Designing an antibody Fv against an OmpR family response regulator

The starting design is an antibody Fv modelled against a DNA-binding response regulator of the OmpR family from Alphaproteobacteria, possibly a single domain of it. It sits across the target's C-terminal helix and reaches over to the N-terminal segment.

Target sequence: MEFESVILLVVEDEPAIQLFLEDTLQDAGFSVRVACQGDEAISLLDGADFAPVGVVTDIRLGKGLKGWDVARHARELHPEIAIVYVTGDSAADWQAYGVPKSVLLPKPFAGAQLVTAVATLLNEQTSSL

Starting design: VH: QVQLVQSGAEVKKPGASVKVSCKASGYSFTIQFMHWVRQAPGQGLEWVGWILMQVRVTFYAQKFRGRVTMTRDTSISTAYMELSRLRSDDTAVYYCARREIRGGEIRKEYWGRGTLVTVSS VL: QAVLTQPPSVSGAPGQRVTISCTGSSSFNIGDNDVHWYQQLPGTAPKLLIYGDDKRQSGVPDRFSGSKSGTSASLAITGLQAEDEADYYCQSLILEELEYVFGGGTQLTVL

Folding the sequences together gives this model.
Amino acid sequence: MEFESVILLVVEDEPAIQLFLEDTLQDAGFSVRVACQGDEAISLLDGADFAPVGVVTDIRLGKGLKGWDVARHARELHPEIAIVYVTGDSAADWQAYGVPKSVLLPKPFAGAQLVTAVATLLNEQTSSL
Amino acid sequence: QVQLVQSGAEVKKPGASVKVSCKASGYSFTIQFMHWVRQAPGQGLEWVGWILMQVRVTFYAQKFRGRVTMTRDTSISTAYMELSRLRSDDTAVYYCARREIRGGEIRKEYWGRGTLVTVSS
Amino acid sequence: QAVLTQPPSVSGAPGQRVTISCTGSSSFNIGDNDVHWYQQLPGTAPKLLIYGDDKRQSGVPDRFSGSKSGTSASLAITGLQAEDEADYYCQSLILEELEYVFGGGTQLTVL
């Protein structure tokens, strides 16, 4: 039996966290594409053959576009796409800048928390705005 | 086209455990969640939890954490729900429901016919 | 304490229109979360009618429609038929807790 690959975009500029996110989601059975910067993430999302079902993005991505920008762009392309933000900062900005029906995971978090958040949002992929 | 066949009715004493099975006909190339929902006699629907069939990722309603375990055997297309330390108020029909997710396409959802679990002393 | 409140019963005559409301609580804003609607015919398993507030599941007649405005969701049934006599449940996801919840159910009687 073959399941269709469930593709997630992970956006994270710190290598140790990037590896943790990638490994955690791959172990759960997801296919993962990684972007190290917001601009790279936007480029991947604009690609004609790339259609992820979810984005896991750190809010702070060094200089340039932030996770807020990546998530908004993803939702413009795929209004139903699952969005999980990860952050070491306060949650206050998430209420102001986070896309609707997204989840915020404050660092540190367990891998199970990440997987549960992503999977729960996928359960609701047909959500309206 | 998908049918979910559940195991037969069970009668249990308080303190026992029950394991209900739900077998799906055929496979799909989509993300598949098996939800479990129960309904006590004369009452409404109550969500118990779900398992993501591709892997062993599960999530349970707070009310059932510590007493419920959901597993699956993909080689026979079967999901299981085990509820332990049964009480009389666990008497209910237990339904499995398969939710299929496909890249923003119309969601498909199928329900089993239910398994009556009666807990009596 | 109910998270989703539905009227316990509604009734209508054949051919009429009925609506069933689903209202959040002080602690749960239904407007931020998708609402799904289920039909349960007597002695049978529930069946998904409406998902994502207003989308009909395959095979559901267009006389069933869903809507959501502010703090309330609604299922409308037009051209009421005898076979519509059933229990109807709304369902939503409590996003803060990642838990699904059903409303208490509404018994529709066709007179």

HC and LC mark the binder's heavy and light chains, and residues with neither label belong to the target. Numbering runs sequentially along each chain rather than by an antibody scheme. HC Phe33, HC Trp50, LC Leu93 and LC Tyr100 lie against the helix between Ala119 and Glu124, while HC His35 hydrogen-bonds to Asn123 and HC Arg99 forms a salt bridge with Glu124. Every structure and every effect on binding here is a computed prediction, not a measurement.

Round 1. HC Tyr27, in CDR-H1, rests against the target's Met1. Is HC Tyr27 to Asn a favourable mutation for binding? Result: It is predicted to be neutral, and we keep Tyr. Asn finds no lasting partner on the target, which suggests that touching the tip of the chain is worth little.

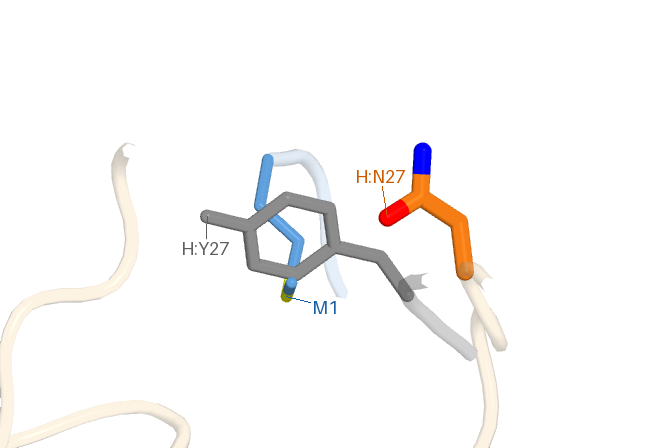
HC Tyr27 to Asn beside Met1, with the old side chain in gray, the new one in orange and the target in blue. These views use one predicted model apiece and draw its polar contacts as dashes; some don't hold up in repeat predictions, and the text doesn't count them.

Round 2. HC Gln54, in CDR-H2, lies against Phe3. Is HC Gln54 to Leu likely to hurt the interaction? Result: No, predicted binding stays about the same, and Gln remains. Leu also meets Phe3, while HC Ile101 loses touch with Asn123. A more hydrophobic neighbour for that ring apparently adds nothing by itself.

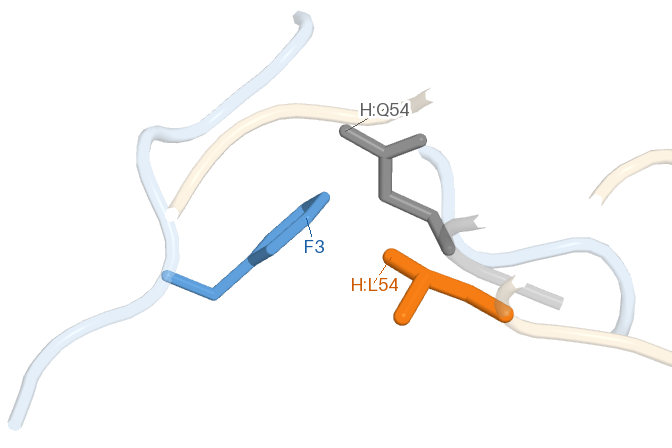
HC Gln54 to Leu, shown with the target's Phe3.

Round 3. LC Asp34, in CDR-L1, forms a salt bridge with Lys101 but also sits near the negative charge of Glu124. Is LC Asp34 to Tyr worth making? Result: Probably, yes. A gain in binding is predicted, and we carry it forward. Tyr hydrogen-bonds to Glu80 and lies against Glu80, Lys101 and Thr126. Elsewhere, HC Gln54 reaches Val6, and HC Arg56 pairs backbone to backbone with Ala28. Relief from charge repulsion, together with the ring's broader contact, probably outweighs the lost salt bridge.

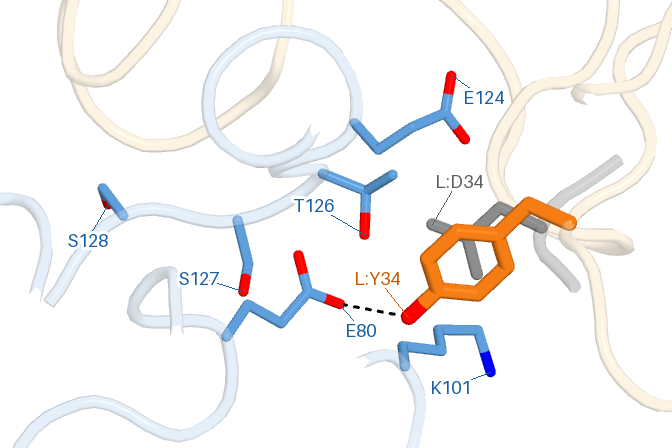
LC Asp34 to Tyr among the target's Glu80, Lys101, Glu124 and Thr126.

Round 4. HC Val55, in CDR-H2, now touches the loop residues Gly29 and Phe30. Does HC Val55 to Lys leave less affinity than the best design so far has? Result: Yes, it is predicted to retain less, so Val stays. Lys lies along Asp27, Ala28 and Gly29 and hydrogen-bonds to the Asp27 backbone. However, it leaves Phe30, and HC Gln32, HC Phe33 and HC Trp50 lose contact with Phe3, Leu122 and Thr120 respectively. The new hydrogen bond seems poor compensation for that packing.

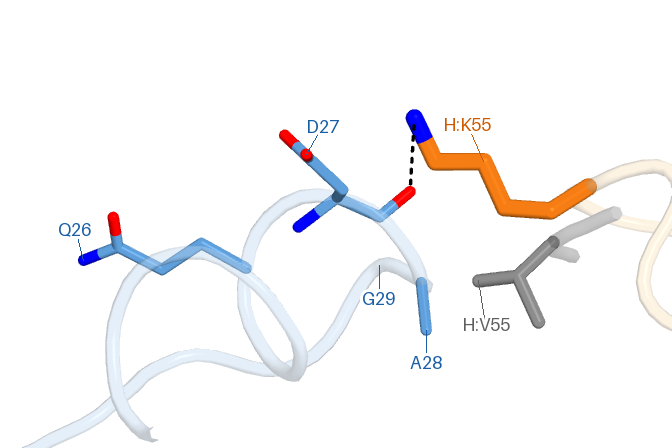
HC Val55 to Lys near the target's Asp27, Ala28 and Gly29, with the old binder overlaid on the new pose.

Round 5. LC Tyr34 touches Glu80, Lys101 and Thr126. Would LC Tyr34 to Glu be favourable? Result: No, it is predicted to be strongly unfavourable, and we keep Tyr. Glu restores the salt bridge to Lys101 but puts negative charge back beside Glu124. The binder shifts, and LC His36 loses its hydrogen bond to Glu124. Both acids fare worse than Tyr, which points to repulsion and the missing ring as likely causes.

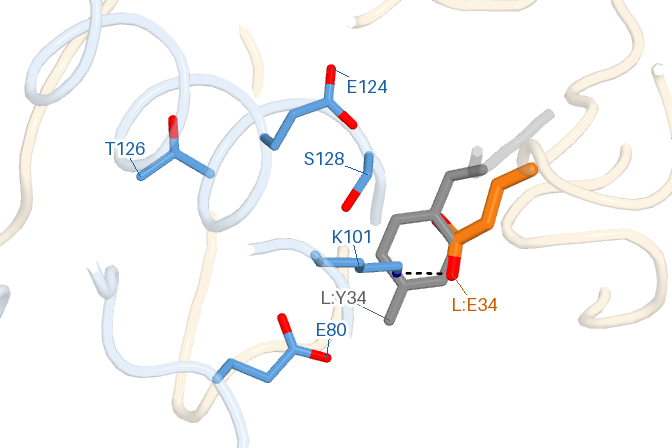
LC Tyr34 to Glu, with the target's Glu80, Lys101, Glu124 and Thr126.

Round 6. LC Gly52, in CDR-L2, only grazes Thr126. Should we expect LC Gly52 to Tyr to hurt? Result: Yes, modelled binding weakens, and Gly stays. Tyr contacts Glu124 and Gln125 and hydrogen-bonds to the Gln125 backbone. But the binder moves, breaking the salt bridge from HC Arg99 to Glu124 and parting HC Ile31 from Val6. The ring appears to fit only by displacing useful interactions.

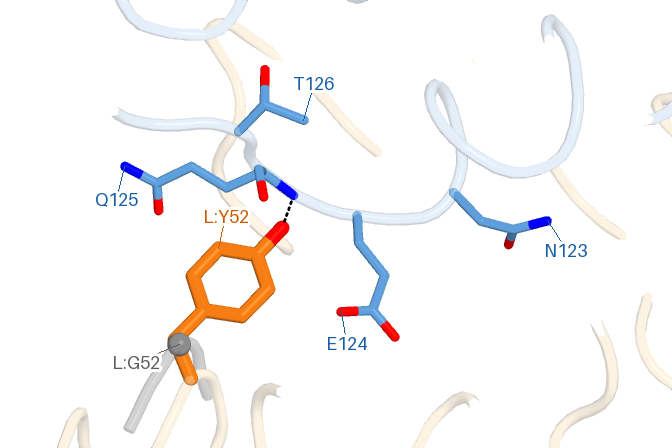
LC Gly52 to Tyr alongside the target's Asn123 through Thr126.

Round 7. HC Arg102, in CDR-H3, hydrogen-bonds to His78. Is HC Arg102 to Val worth it? Result: Probably not; binding is predicted to fall, so we keep Arg. Val makes no consistent contact, and CDR-H2 loses interactions with Val6, Ala28 and Phe30. A long polar side chain may steady this edge of the interface in a way that short, nonpolar Val cannot.

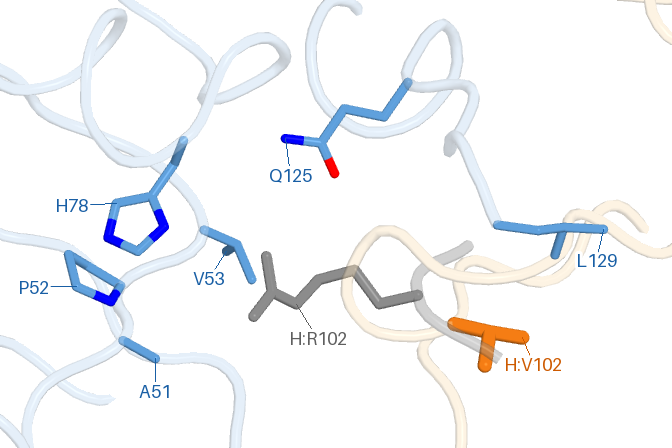
HC Arg102 to Val, with target residues including His78, Gln125 and Leu129.

Round 8. HC Gly104, also in CDR-H3, hydrogen-bonds through its backbone to Ser128. Does the HC Gly104 to Gln variant retain less affinity? Result: No, computed affinity is about the same, and Gly remains. Gln merely brushes Ala51 and Ser128. LC Lys55 gains contact with Thr126 while CDR-H1 loosens on the N-terminal segment, and these changes may roughly cancel.

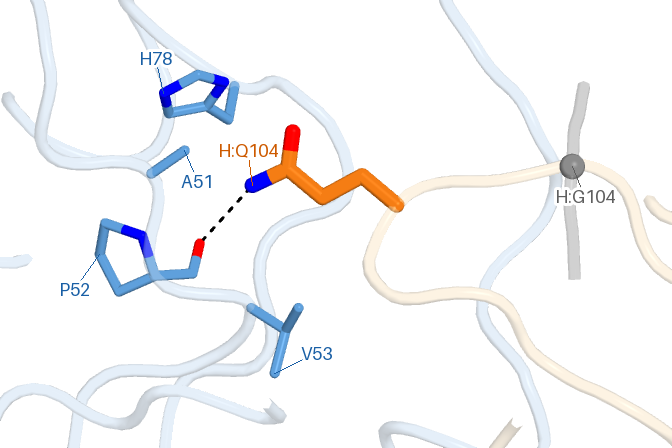
HC Gly104 to Gln near the target's Ala51, Pro52, Val53 and His78, with the old binder overlaid on the new pose.

Round 9. LC Leu93, in CDR-L3, sits against Thr120 and Glu124 on the helix. Is LC Leu93 to Lys a favourable change? Result: No, the prediction is far worse, and Leu stays. The variant cannot be placed reliably on the target, so we have no new contacts to interpret. One might expect Lys to pair with Glu124, but burying a charge is costly, and HC Arg99 already serves that acid. Nonpolar packing is probably what this position needs.

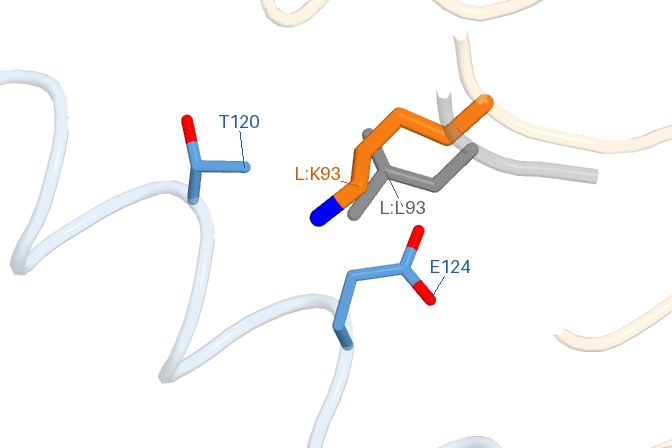
LC Leu93 to Lys, shown with the target's Thr120 and Glu124.

Round 10. HC Ile31, in CDR-H1, meets Val6 on a target strand. Is HC Ile31 to Val likely to hurt? Result: Yes, weaker binding is expected, and we keep Ile. The shorter side chain scarcely reaches Val6, and other HC contacts with Phe3, Phe30 and Leu122 disappear. Even a single carbon seems to matter when it closes a hydrophobic gap.

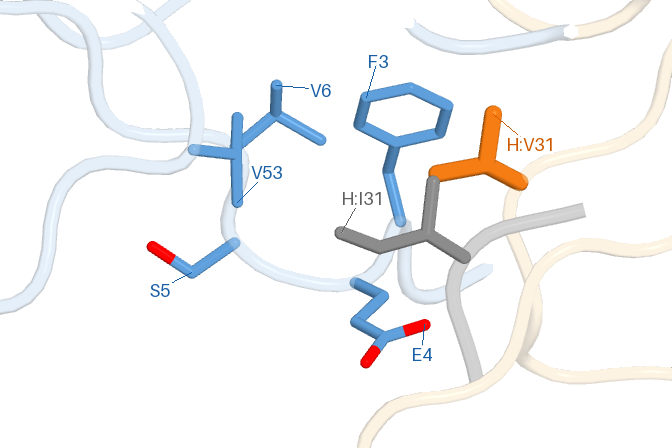
HC Ile31 to Val beside the target's Phe3 through Val6, and Val53.

Round 11. We return to HC Tyr27, resting on Met1. Is HC Tyr27 to Trp worthwhile? Result: Not for binding; no real change is expected, so Tyr stays. Trp touches Phe3 as well as Met1, and HC Arg99 adds a hydrogen bond to the Asn123 backbone, without evident benefit. Since Asn, Tyr and Trp fare alike, this position is probably peripheral.

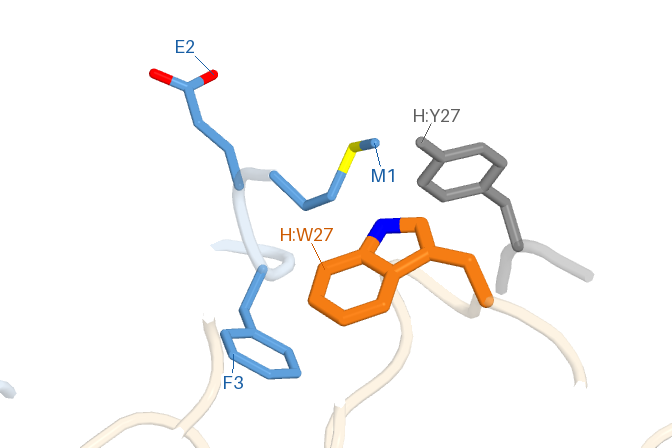
HC Tyr27 to Trp next to the target's Met1, Glu2 and Phe3.

Round 12. LC Leu98, in CDR-L3, lies along Thr116, Ala117 and Thr120. Does LC Leu98 to Tyr leave us with less affinity? Result: No, it is predicted to hold more, and it becomes the best design so far. Tyr touches the same helix residues, and nearby LC Leu95 gains Leu121, although HC Gln54 loses Val6. A flat ring may cover these small side chains more fully than Leu does.

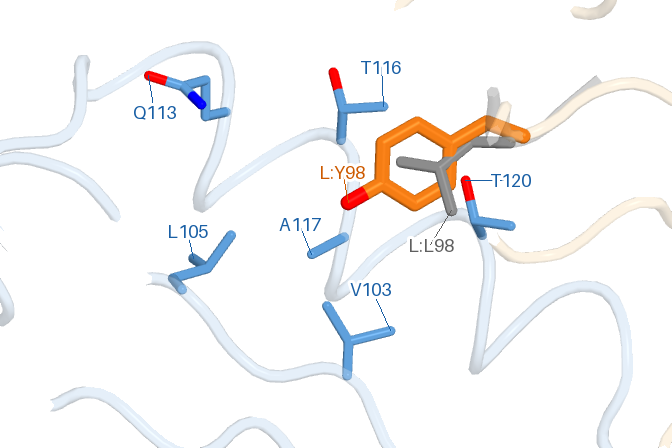
LC Leu98 to Tyr, with target residues including Thr116, Ala117 and Thr120.

Round 13. LC Asp54, in CDR-L2, has no regular contact with the target. Does LC Asp54 to Asn favour binding? Result: It is predicted to be neither favourable nor harmful, and Asp remains. Asn also stays clear of the target. Contacts appear elsewhere with Gln125, Thr126 and Leu129, but neither these nor the removal of an outlying charge seem to matter much.

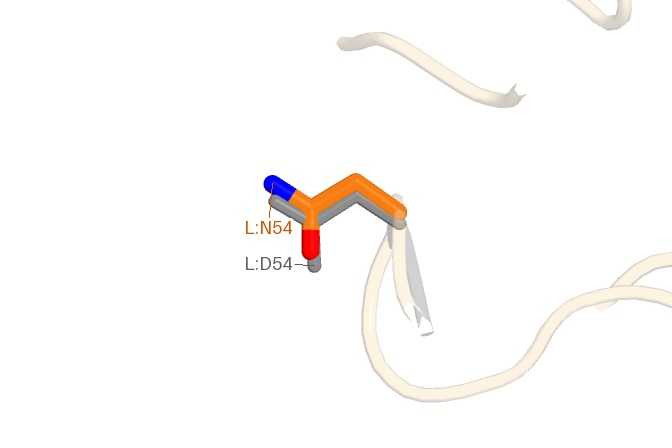
LC Asp54 to Asn, with no target residue near enough to draw.

Round 14. HC Gln54 still lies against Phe3. Would HC Gln54 to Asn hurt the interaction? Result: No, it is predicted to help, and we adopt it. Asn keeps Phe3, adds Val6 and hydrogen-bonds to the Glu4 backbone. HC Phe29 settles against Phe3 and Glu4, HC Thr30 takes over its backbone pairing with Glu4, and HC Tyr27 leaves Met1. Leu, of similar size, was neutral in an earlier design, so the benefit probably comes from a polar amide held at the right distance.

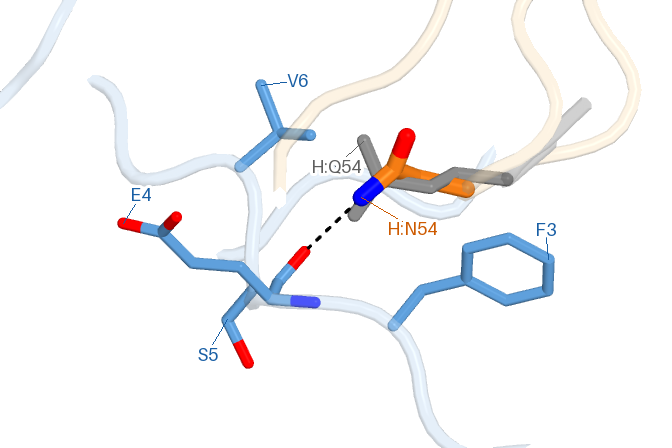
HC Gln54 to Asn beside the target's Phe3, Glu4, Ser5 and Val6.

The best design overall combines LC Asp34 to Tyr, LC Leu98 to Tyr and HC Gln54 to Asn. It is predicted to bind far better than the start, and its interface is modelled with confidence.

Final design: VH: QVQLVQSGAEVKKPGASVKVSCKASGYSFTIQFMHWVRQAPGQGLEWVGWILMNVRVTFYAQKFRGRVTMTRDTSISTAYMELSRLRSDDTAVYYCARREIRGGEIRKEYWGRGTLVTVSS VL: QAVLTQPPSVSGAPGQRVTISCTGSSSFNIGDNYVHWYQQLPGTAPKLLIYGDDKRQSGVPDRFSGSKSGTSASLAITGLQAEDEADYYCQSLILEEYEYVFGGGTQLTVL

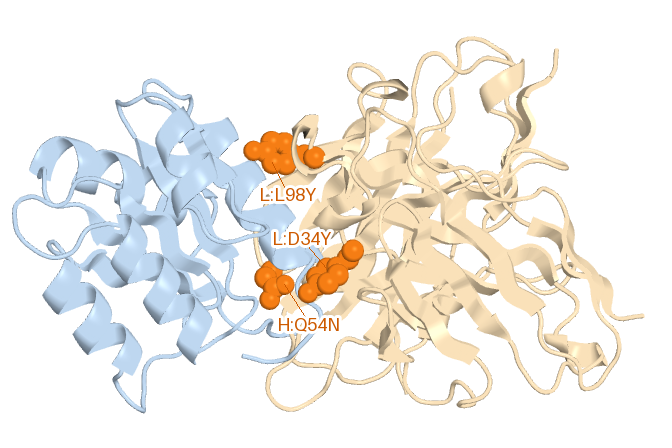
The whole final complex, with the target in pale blue, the binder in pale orange and the side chains that differ from the start as orange spheres.

So what does this target want from a binder? Along its C-terminal helix, the predictions favour aromatic and nonpolar cover, with Tyr at LC 98 and Leu at LC 93. HC Phe33 and HC Trp50 extend that cover, while HC His35, HC Arg99, LC His36 and LC Tyr100 supply polar partners for Asn123 and Glu124, though none of these was varied. At LC 34, between Lys101 and the nearby acids, neutral Tyr is preferred.

Around Phe3, Val6 and Phe30, the predictions favour a close fit: Ile at HC 31, compact Val at HC 55, and a short amide at HC 54 that can bond to the target's backbone. They also favour keeping the long, polar Arg at HC 102. The mutations tried at HC 27, HC 104 and LC 54 make little predicted difference. The choices to avoid are an acid at LC 34, Lys at LC 93 or HC 55, and a bulky ring at LC 52. A new hydrogen bond or salt bridge is not expected to pay if it unsettles the rest of the interface.